Recognition of a bacterial DUF2267 domain-containing protein by a nanobody

Target sequence: MEYEKFVDAADSLPFIPDRETADAAVKAVLGILASKLEDEQAHQLSDSLPEPLNYERLHSHQIRKLPISADEYIAVICEQFKLDDIQASELIQETLRVTKEAVKDKINEFTSRLPADWSALIEAA

Starting nanobody (VHH) sequence: QLQLVETGGGLVKPGGSLRLSCVVSGFKIVLLRMAWVRQAPGKELEWVSTIYALASSIYYEDSVRGRFTISTDNAKNTLYLQMSSLKPEDTAVYYCARASGSSHSDIRYFDPWGQGTQVTVSS

Folding the sequences together gives this model.
Amino acid sequence: MEYEKFVDAADSLPFIPDRETADAAVKAVLGILASKLEDEQAHQLSDSLPEPLNYERLHSHQIRKLPISADEYIAVICEQFKLDDIQASELIQETLRVTKEAVKDKINEFTSRLPADWSALIEAA
Amino acid sequence: QLQLVETGGGLVKPGGSLRLSCVVSGFKIVLLRMAWVRQAPGKELEWVSTIYALASSIYYEDSVRGRFTISTDNAKNTLYLQMSSLKPEDTAVYYCARASGSSHSDIRYFDPWGQGTQVTVSS
Repeated sequence: MEYEKFVDAADSLPFIPDRETADAAVKAVLGILASKLEDEQAHQLSDSLPEPLNYERLHSHQIRKLPISADEYIAVICEQFKLDDIQASELIQETLRVTKEAVKDKINEFTSRLPADWSALIEAA
Repeated sequence: QLQLVETGGGLVKPGGSLRLSCVVSGFKIVLLRMAWVRQAPGKELEWVSTIYALASSIYYEDSVRGRFTISTDNAKNTLYLQMSSLKPEDTAVYYCARASGSSHSDIRYFDPWGQGTQVTVSS
């Protein structure tokens, strides 16, 4: 799957003003998700994703391994992109939908190891 | 277009029970912060309860704590309010609403709202 499909999906949202913001949003959404995973899972996730969504980009640079809830995840995206909680949820859900297409059956390996709130968020996508 | 529709209101005797439902369409309820708000005749809107499904956080106004239970059914995309030990003071139109903003109980920021369902507690 091409990286441009991730950016296209985010860019299709009416509240995303331009493609540069869509690109930043995809990286933010997936970077925070990767920071929630253990190192092995984060490597496995990034191996299933196209460049530039590699382990170094996703795991090392988004959130300094702070424990956050799925609700706090939504709040971080709200704050970073000046969105309300429905808009941030739509952005996360659309990005996760494309991610699930890219990783296919492997998504169940990641959701089974996450806390229930994170699993519910991903399963809703 | 997030839409909310309440049902389940009616006439009940003091001490009785009633379950309100709020069917959510246009968005997945598991991703929403949902609330019940009521308005007794001639009174202002009063926040009743809020649920943050993802956070597993539930909040109640003091006068209903222990008598009312808020819950969701994510498969049916439905919010519930189970009311028990009902009192005449619980007589009101009950609204479901999406709780927005930084507070779980500041109804000024709630949007959208349902049309409301009447609950009457009377002998």

The site is helical and combines acidic and hydrophobic surfaces. Two binder arginines meet the acidic part: Arg33 in CDR1 forms salt bridges with target Asp71 and Asp85, while Arg98 in CDR3 pairs with Asp85 and lies against Ile86. Binder Leu54 in CDR2 covers a nonpolar patch of target Ala70, Ala120 and Leu121. Elsewhere in CDR1, Phe27 rests on target Ile86, Ser89 and Glu90, Leu31 on target Gln93, and Leu32 on target Ile86, while Lys28 hydrogen-bonds to the backbone of target Ala124.

Residues are numbered sequentially along each chain, without an antibody numbering scheme. All structures and binding changes described here are computed predictions, unconfirmed by measurement. Each trial mutates the incumbent, meaning the best design so far, and is compared with it.

1. Following R33T/L54G, the binder is predicted to bind the target far less tightly than the starting design. Threonine lacks the charge and reach with which binder Arg33 bridges target Asp71 and Asp85, and glycine has no side chain to cover the nonpolar patch. The variant cannot be placed reliably on the target, so these losses are inferred, and either could be responsible. The starting design remains the incumbent.

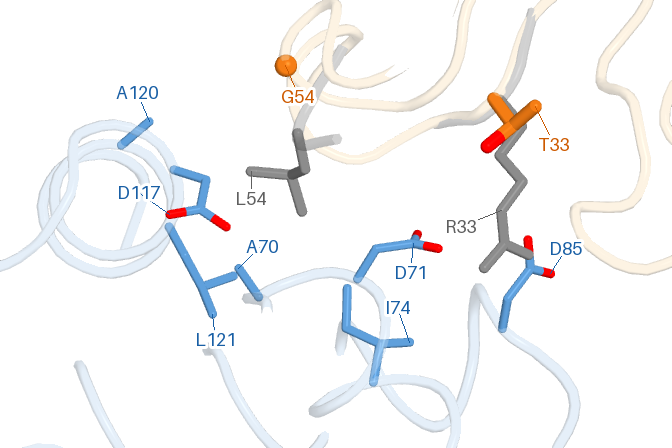
R33T/L54G laid onto the earlier design's pose near target Ala70, Asp71, Asp85 and Leu121, with old side chains gray, new ones orange and target residues blue. Throughout, dashed lines are the polar contacts of just the one model drawn; the description keeps to bonds found in a majority of the models.

2. For L54N/R98H, predicted affinity shows a steep decline from the incumbent. Asparagine offers a polar amide where leucine met the target's nonpolar patch, and histidine, usually neutral, is a poor substitute in the salt bridge to target Asp85. Both are plausible costs, although no dependable bound structure emerges. The pair is discarded.

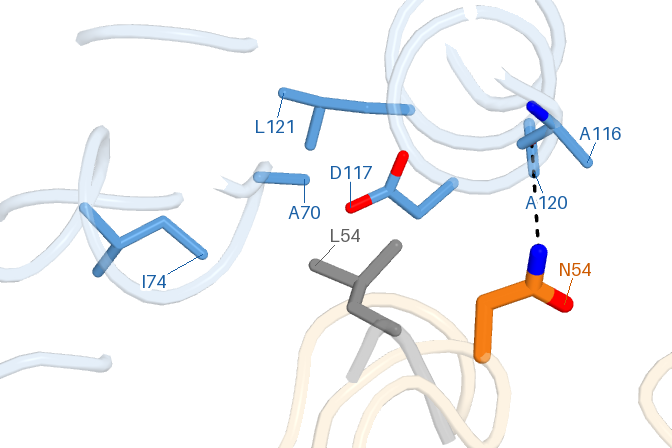
L54N with target Ala70, Ala120 and Leu121.

3. Within the binder, the F27H mutation greatly increases predicted affinity for the target. Histidine preserves the ring's contacts with target Ile86 and Glu90 and turns simple contact with target Ser89 into a hydrogen bond. A smaller ring with polar nitrogens probably suits this partly polar surface better than a phenyl group does. The variant becomes the incumbent.

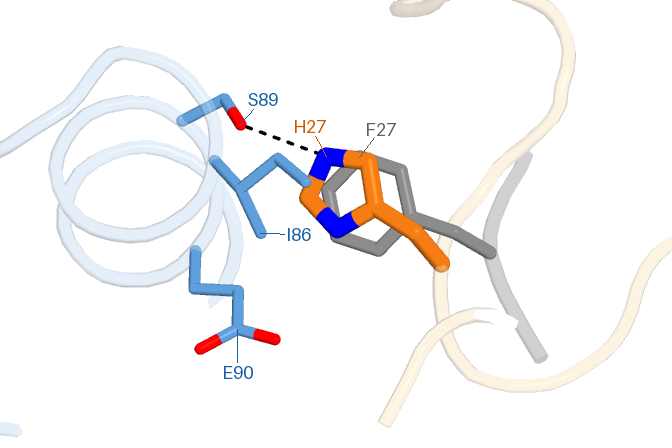
F27H with target Ile86, Ser89 and Glu90.

4. Following R98H, the binder is expected to bind less tightly than the new incumbent. Histidine still lies against target Ile86, but the salt bridge to target Asp85 becomes a hydrogen bond. An added contact between binder Leu2 and target Ile86 does not make up the difference, which suggests that charge pairing matters here. Arg98 stays.

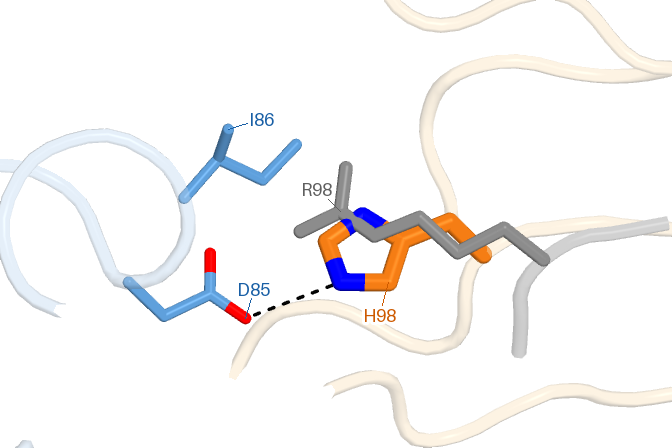
R98H with target Asp85 and Ile86.

5. The affinity prediction for K28I/V30W is a large decline from the incumbent. Isoleucine cannot reproduce a side-chain hydrogen bond to the backbone of target Ala124. Tryptophan may be too bulky where binder Val30 only grazes target Ala120 and Ala124. With the variant's placement uncertain, neither explanation can be singled out, and neither mutation is kept.

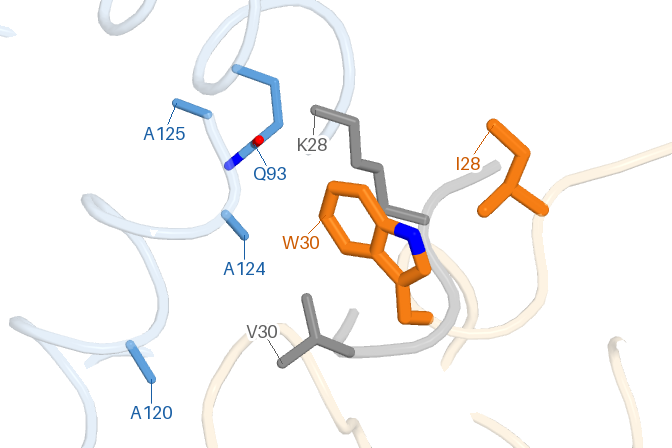
K28I/V30W with target Gln93, Ala120, Ala124 and Ala125.

6. Within the binder's CDR3, G101S/H104Y increases predicted affinity. Ser101 makes glancing contact with target Asp85, where glycine had no consistent partner, and position 104 has no stable contact with the target before or after. The contacts do not explain the gain or show which mutation supplies it. Both join His27 in the incumbent.

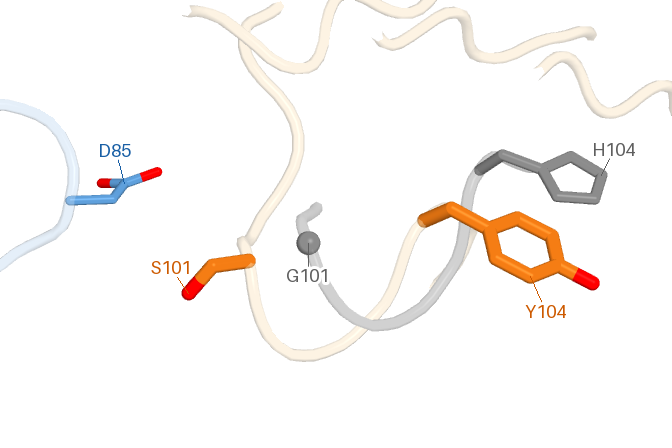
G101S/H104Y with target Asp85.

7. Following R98I/S101Y, the binder is predicted to hold the target far less tightly. Isoleucine gives up both the salt bridge to target Asp85 and the contact with target Ile86. The tyrosine only brushes target Asp71, Ala75 and Asp85, while binder Leu54 gains contact with target Asp117. Loss of the arginine is a likely contributor, given trial 4, but the tyrosine may also carry a cost. The incumbent stands.

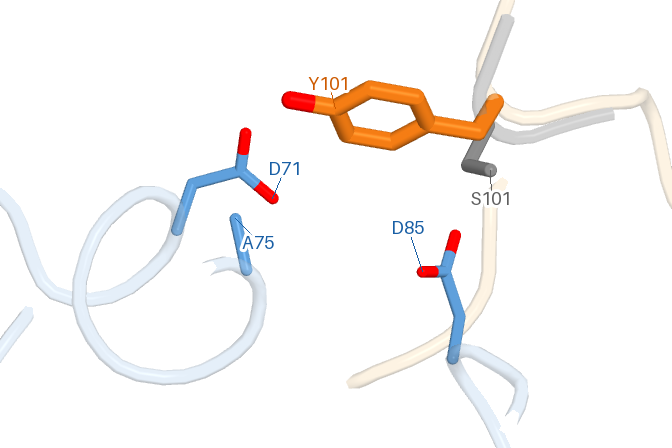
S101Y with target Asp71, Ala75 and Asp85.

8. For L54I, computed affinity falls far below that of the incumbent. Isoleucine retains leucine's contacts with target Ala70 and Leu121 and adds one with target Asp117, so the contacts alone do not account for so large a drop. Branching closer to the backbone may fit the patch poorly, or may bring nonpolar surface against the carboxylate. Leu54 is retained.

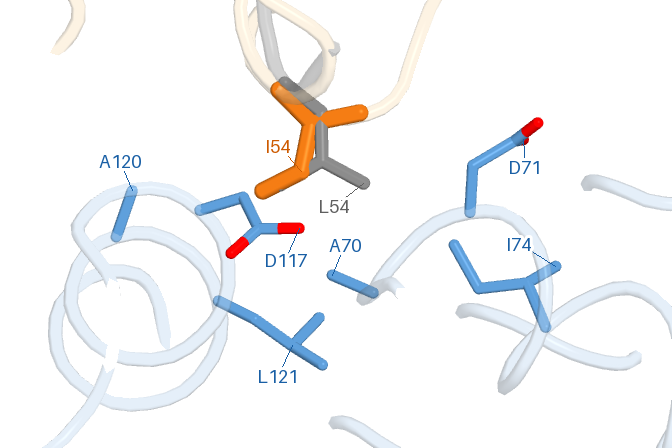
L54I with target Ala70, Asp117 and Leu121.

9. Within the binder, L32Y sharply decreases predicted affinity. Tyrosine still meets target Ile86, but other interactions suffer: binder His27 loses its hydrogen bond to target Ser89 and its contact with Glu90, and binder Arg98 loses its salt bridge to target Asp85. Binder Leu54 newly touches target Asp117. The larger ring appears to displace the other residues gathered around Ile86, and the mutation is dropped.

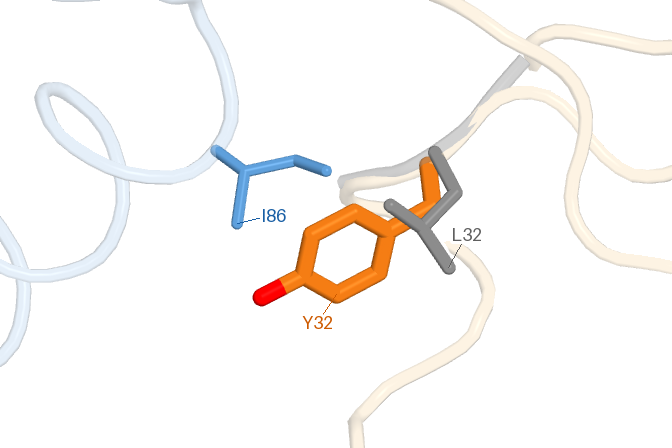
L32Y with target Ile86.

10. Following K28R/V30A, the binder is expected to bind much less tightly. Arginine conserves lysine's charge but loses the hydrogen bond to the backbone of target Ala124, merely skimming that residue and target Gln93. Alanine gives up valine's faint contact with Ala124, and binder Leu31 gains one with target Leu121. Charge alone may be insufficient at position 28, although the smaller residue at 30 could also be responsible. Neither is carried forward.

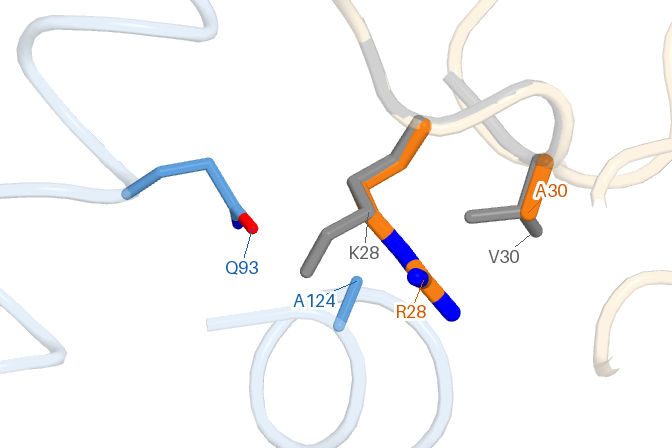
K28R/V30A with target Gln93 and Ala124.

11. The affinity prediction for Y52F/L54D is a steep decline from the incumbent. By this stage binder Tyr52 lies against target Asp71 and hydrogen-bonds to it, and phenylalanine lacks the hydroxyl for that bond. Aspartate at 54 would press a negative charge onto target Ala70 and Leu121, within an already acidic site. These are chemical inferences, since the variant has no trustworthy modelled arrangement. The incumbent is unchanged.

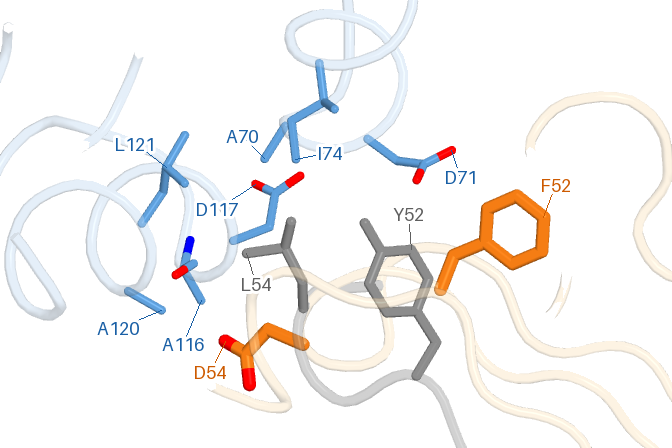
Y52F/L54D with target Ala70, Asp71, Asp117 and Leu121.

12. Within the binder, V30I does not appreciably alter predicted affinity. Valine grazes target Ala124, and isoleucine grazes both Ala120 and Ala124. Binder Lys28 gains a hydrogen bond to target Gln93 and binder Leu31 a contact with target Ser89, with no evident net benefit. Position 30 seems peripheral enough to accept one more carbon, but the incumbent keeps its valine.

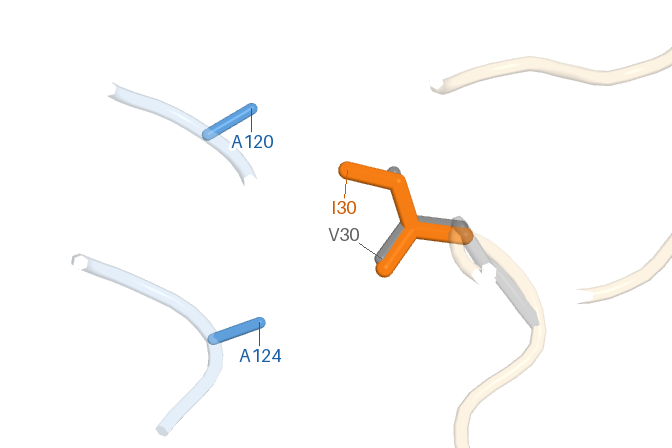
V30I with target Ala120 and Ala124.

13. Following K28N/S101G, the binder is predicted to bind less tightly. The shorter asparagine makes only light contact with target Ala124 and loses the backbone hydrogen bond. Glycine at 101 remains in marginal contact with target Asp85, as serine was. The missing bond is a plausible cause, but S101G also reverses half of trial 6, so the two effects cannot be separated. Lys28 and Ser101 stay.

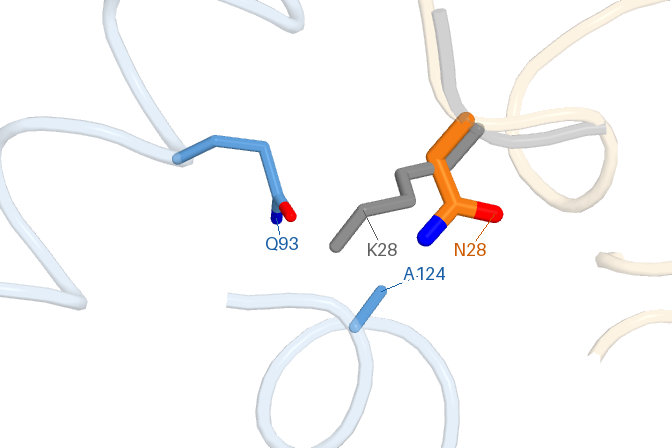
K28N with target Gln93 and Ala124.

14. For K28V/L32Y, computed affinity shows a large decline from the incumbent. No reliable complex is obtained. The tyrosine was already damaging by itself in trial 9, and valine has no polar side chain to offer the backbone of target Ala124. Whether the valine adds to the penalty is unknown, and both mutations are set aside.

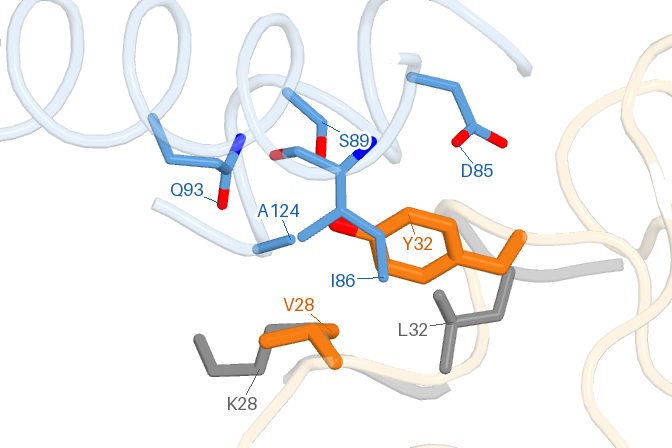
K28V/L32Y laid onto the earlier design's pose, with target Ile86, Gln93 and Ala124.

15. Within the binder, R33H/R98L greatly decreases predicted affinity. Neither replacement keeps a lasting contact with the target, so the salt bridges to target Asp71 and Asp85 disappear. Binder Ser101 now hydrogen-bonds to Asp85, but a neutral hydroxyl is presumably poor compensation for two long, positively charged side chains. Both arginines are retained.

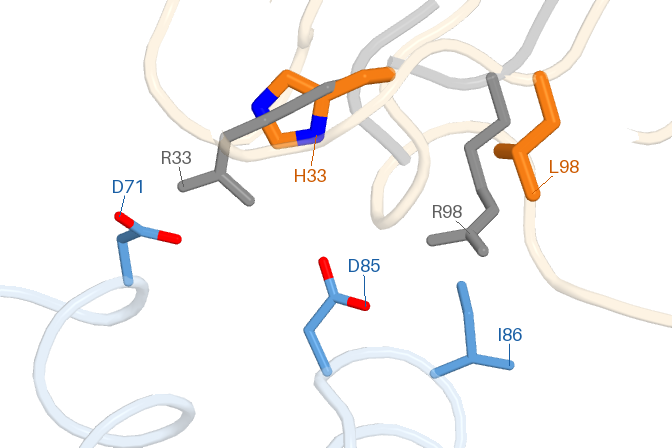
R33H/R98L with target Asp71, Asp85 and Ile86.

16. Following H27W, the binder is expected to bind far less tightly. Tryptophan lies across target Ser89, Glu90 and Gln93, without histidine's hydrogen bond to Ser89 or its contact with Ile86. Binder Leu32 also loses its hold on target Ile86, while binder Leu54 picks up target Asp117. The indole is probably too large to sit where the imidazole does. His27 stays.

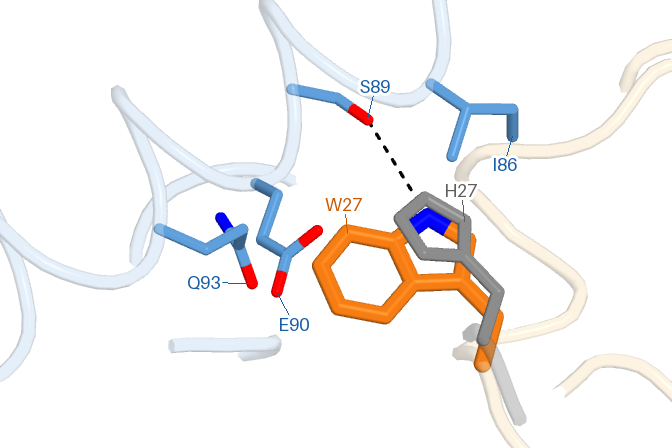
H27W with target Ile86, Ser89, Glu90 and Gln93.

17. The affinity prediction for K28N/R33Y is a sharp decline from the incumbent. Neutral tyrosine cannot replace the salt bridges to target Asp71 and Asp85, and asparagine failed to keep the hydrogen bond to target Ala124 in trial 13. The variant's bound geometry is unresolved, so either mutation or both may be responsible. Neither is adopted.

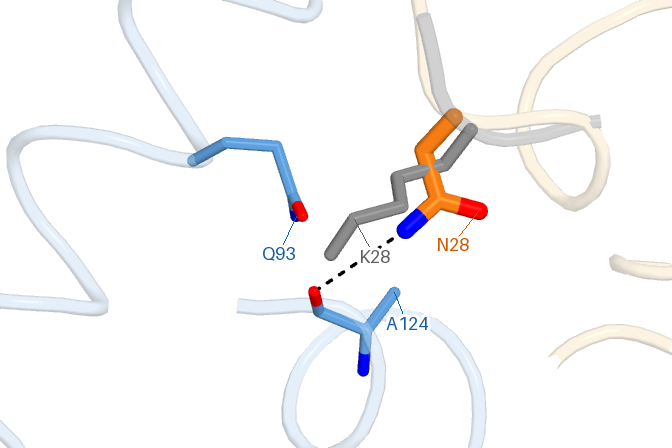
K28N with target Gln93 and Ala124.

The best design overall is the incumbent established in trial 6, which carries F27H/G101S/H104Y. It is predicted to bind far more tightly than the starting nanobody, and its interface is modelled with moderate confidence.

Final sequence: QLQLVETGGGLVKPGGSLRLSCVVSGHKIVLLRMAWVRQAPGKELEWVSTIYALASSIYYEDSVRGRFTISTDNAKNTLYLQMSSLKPEDTAVYYCARASSSSYSDIRYFDPWGQGTQVTVSS

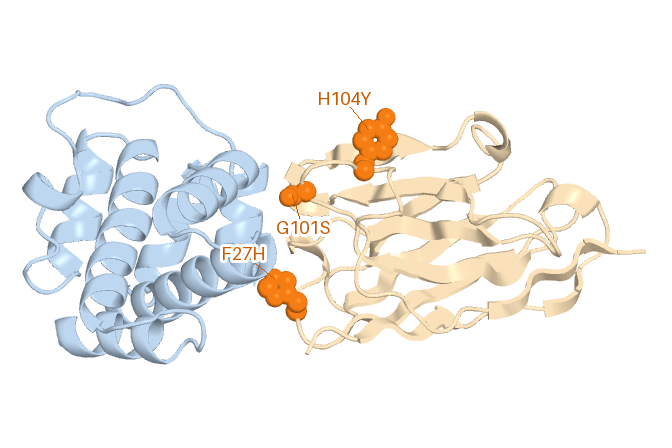
The whole final complex, with the target pale blue, the binder pale orange and the side chains changed by F27H/G101S/H104Y as orange spheres.

The predictions favor a binder that meets target Asp71 and Asp85 with long, positively charged side chains. Binder Arg33 and Arg98 fill this role, supported by a hydrogen bond from Tyr52. The evidence is most direct for Arg98, since the other two are only mutated in combination. Against target Ala70 and Leu121, the favored residue at binder position 54 is leucine, and even its isomer isoleucine is a poor substitute.

Around target Ile86 and Ser89, the predictions favor modest size and a well-placed polar group: histidine at binder position 27 and leucine at 32. Binder Lys28 reaches the backbone of target Ala124 and appears worth preserving, although it is never mutated alone. Binder Leu31 contacts target Gln93 but is untested, and position 30 accepts valine or isoleucine. Ser101 and Tyr104 in the binder are favored as a pair, for reasons the contacts do not reveal.

The changes to avoid are removal of the arginines, larger aromatic rings at 27 or 32, and polar, very small or differently branched residues at 54. Added contact does not by itself raise predicted affinity, and every variant in which binder position 54 gains contact with target Asp117 fares far worse. In these models, the target is best served by side chains that match its charge and shape while leaving the neighboring interactions intact.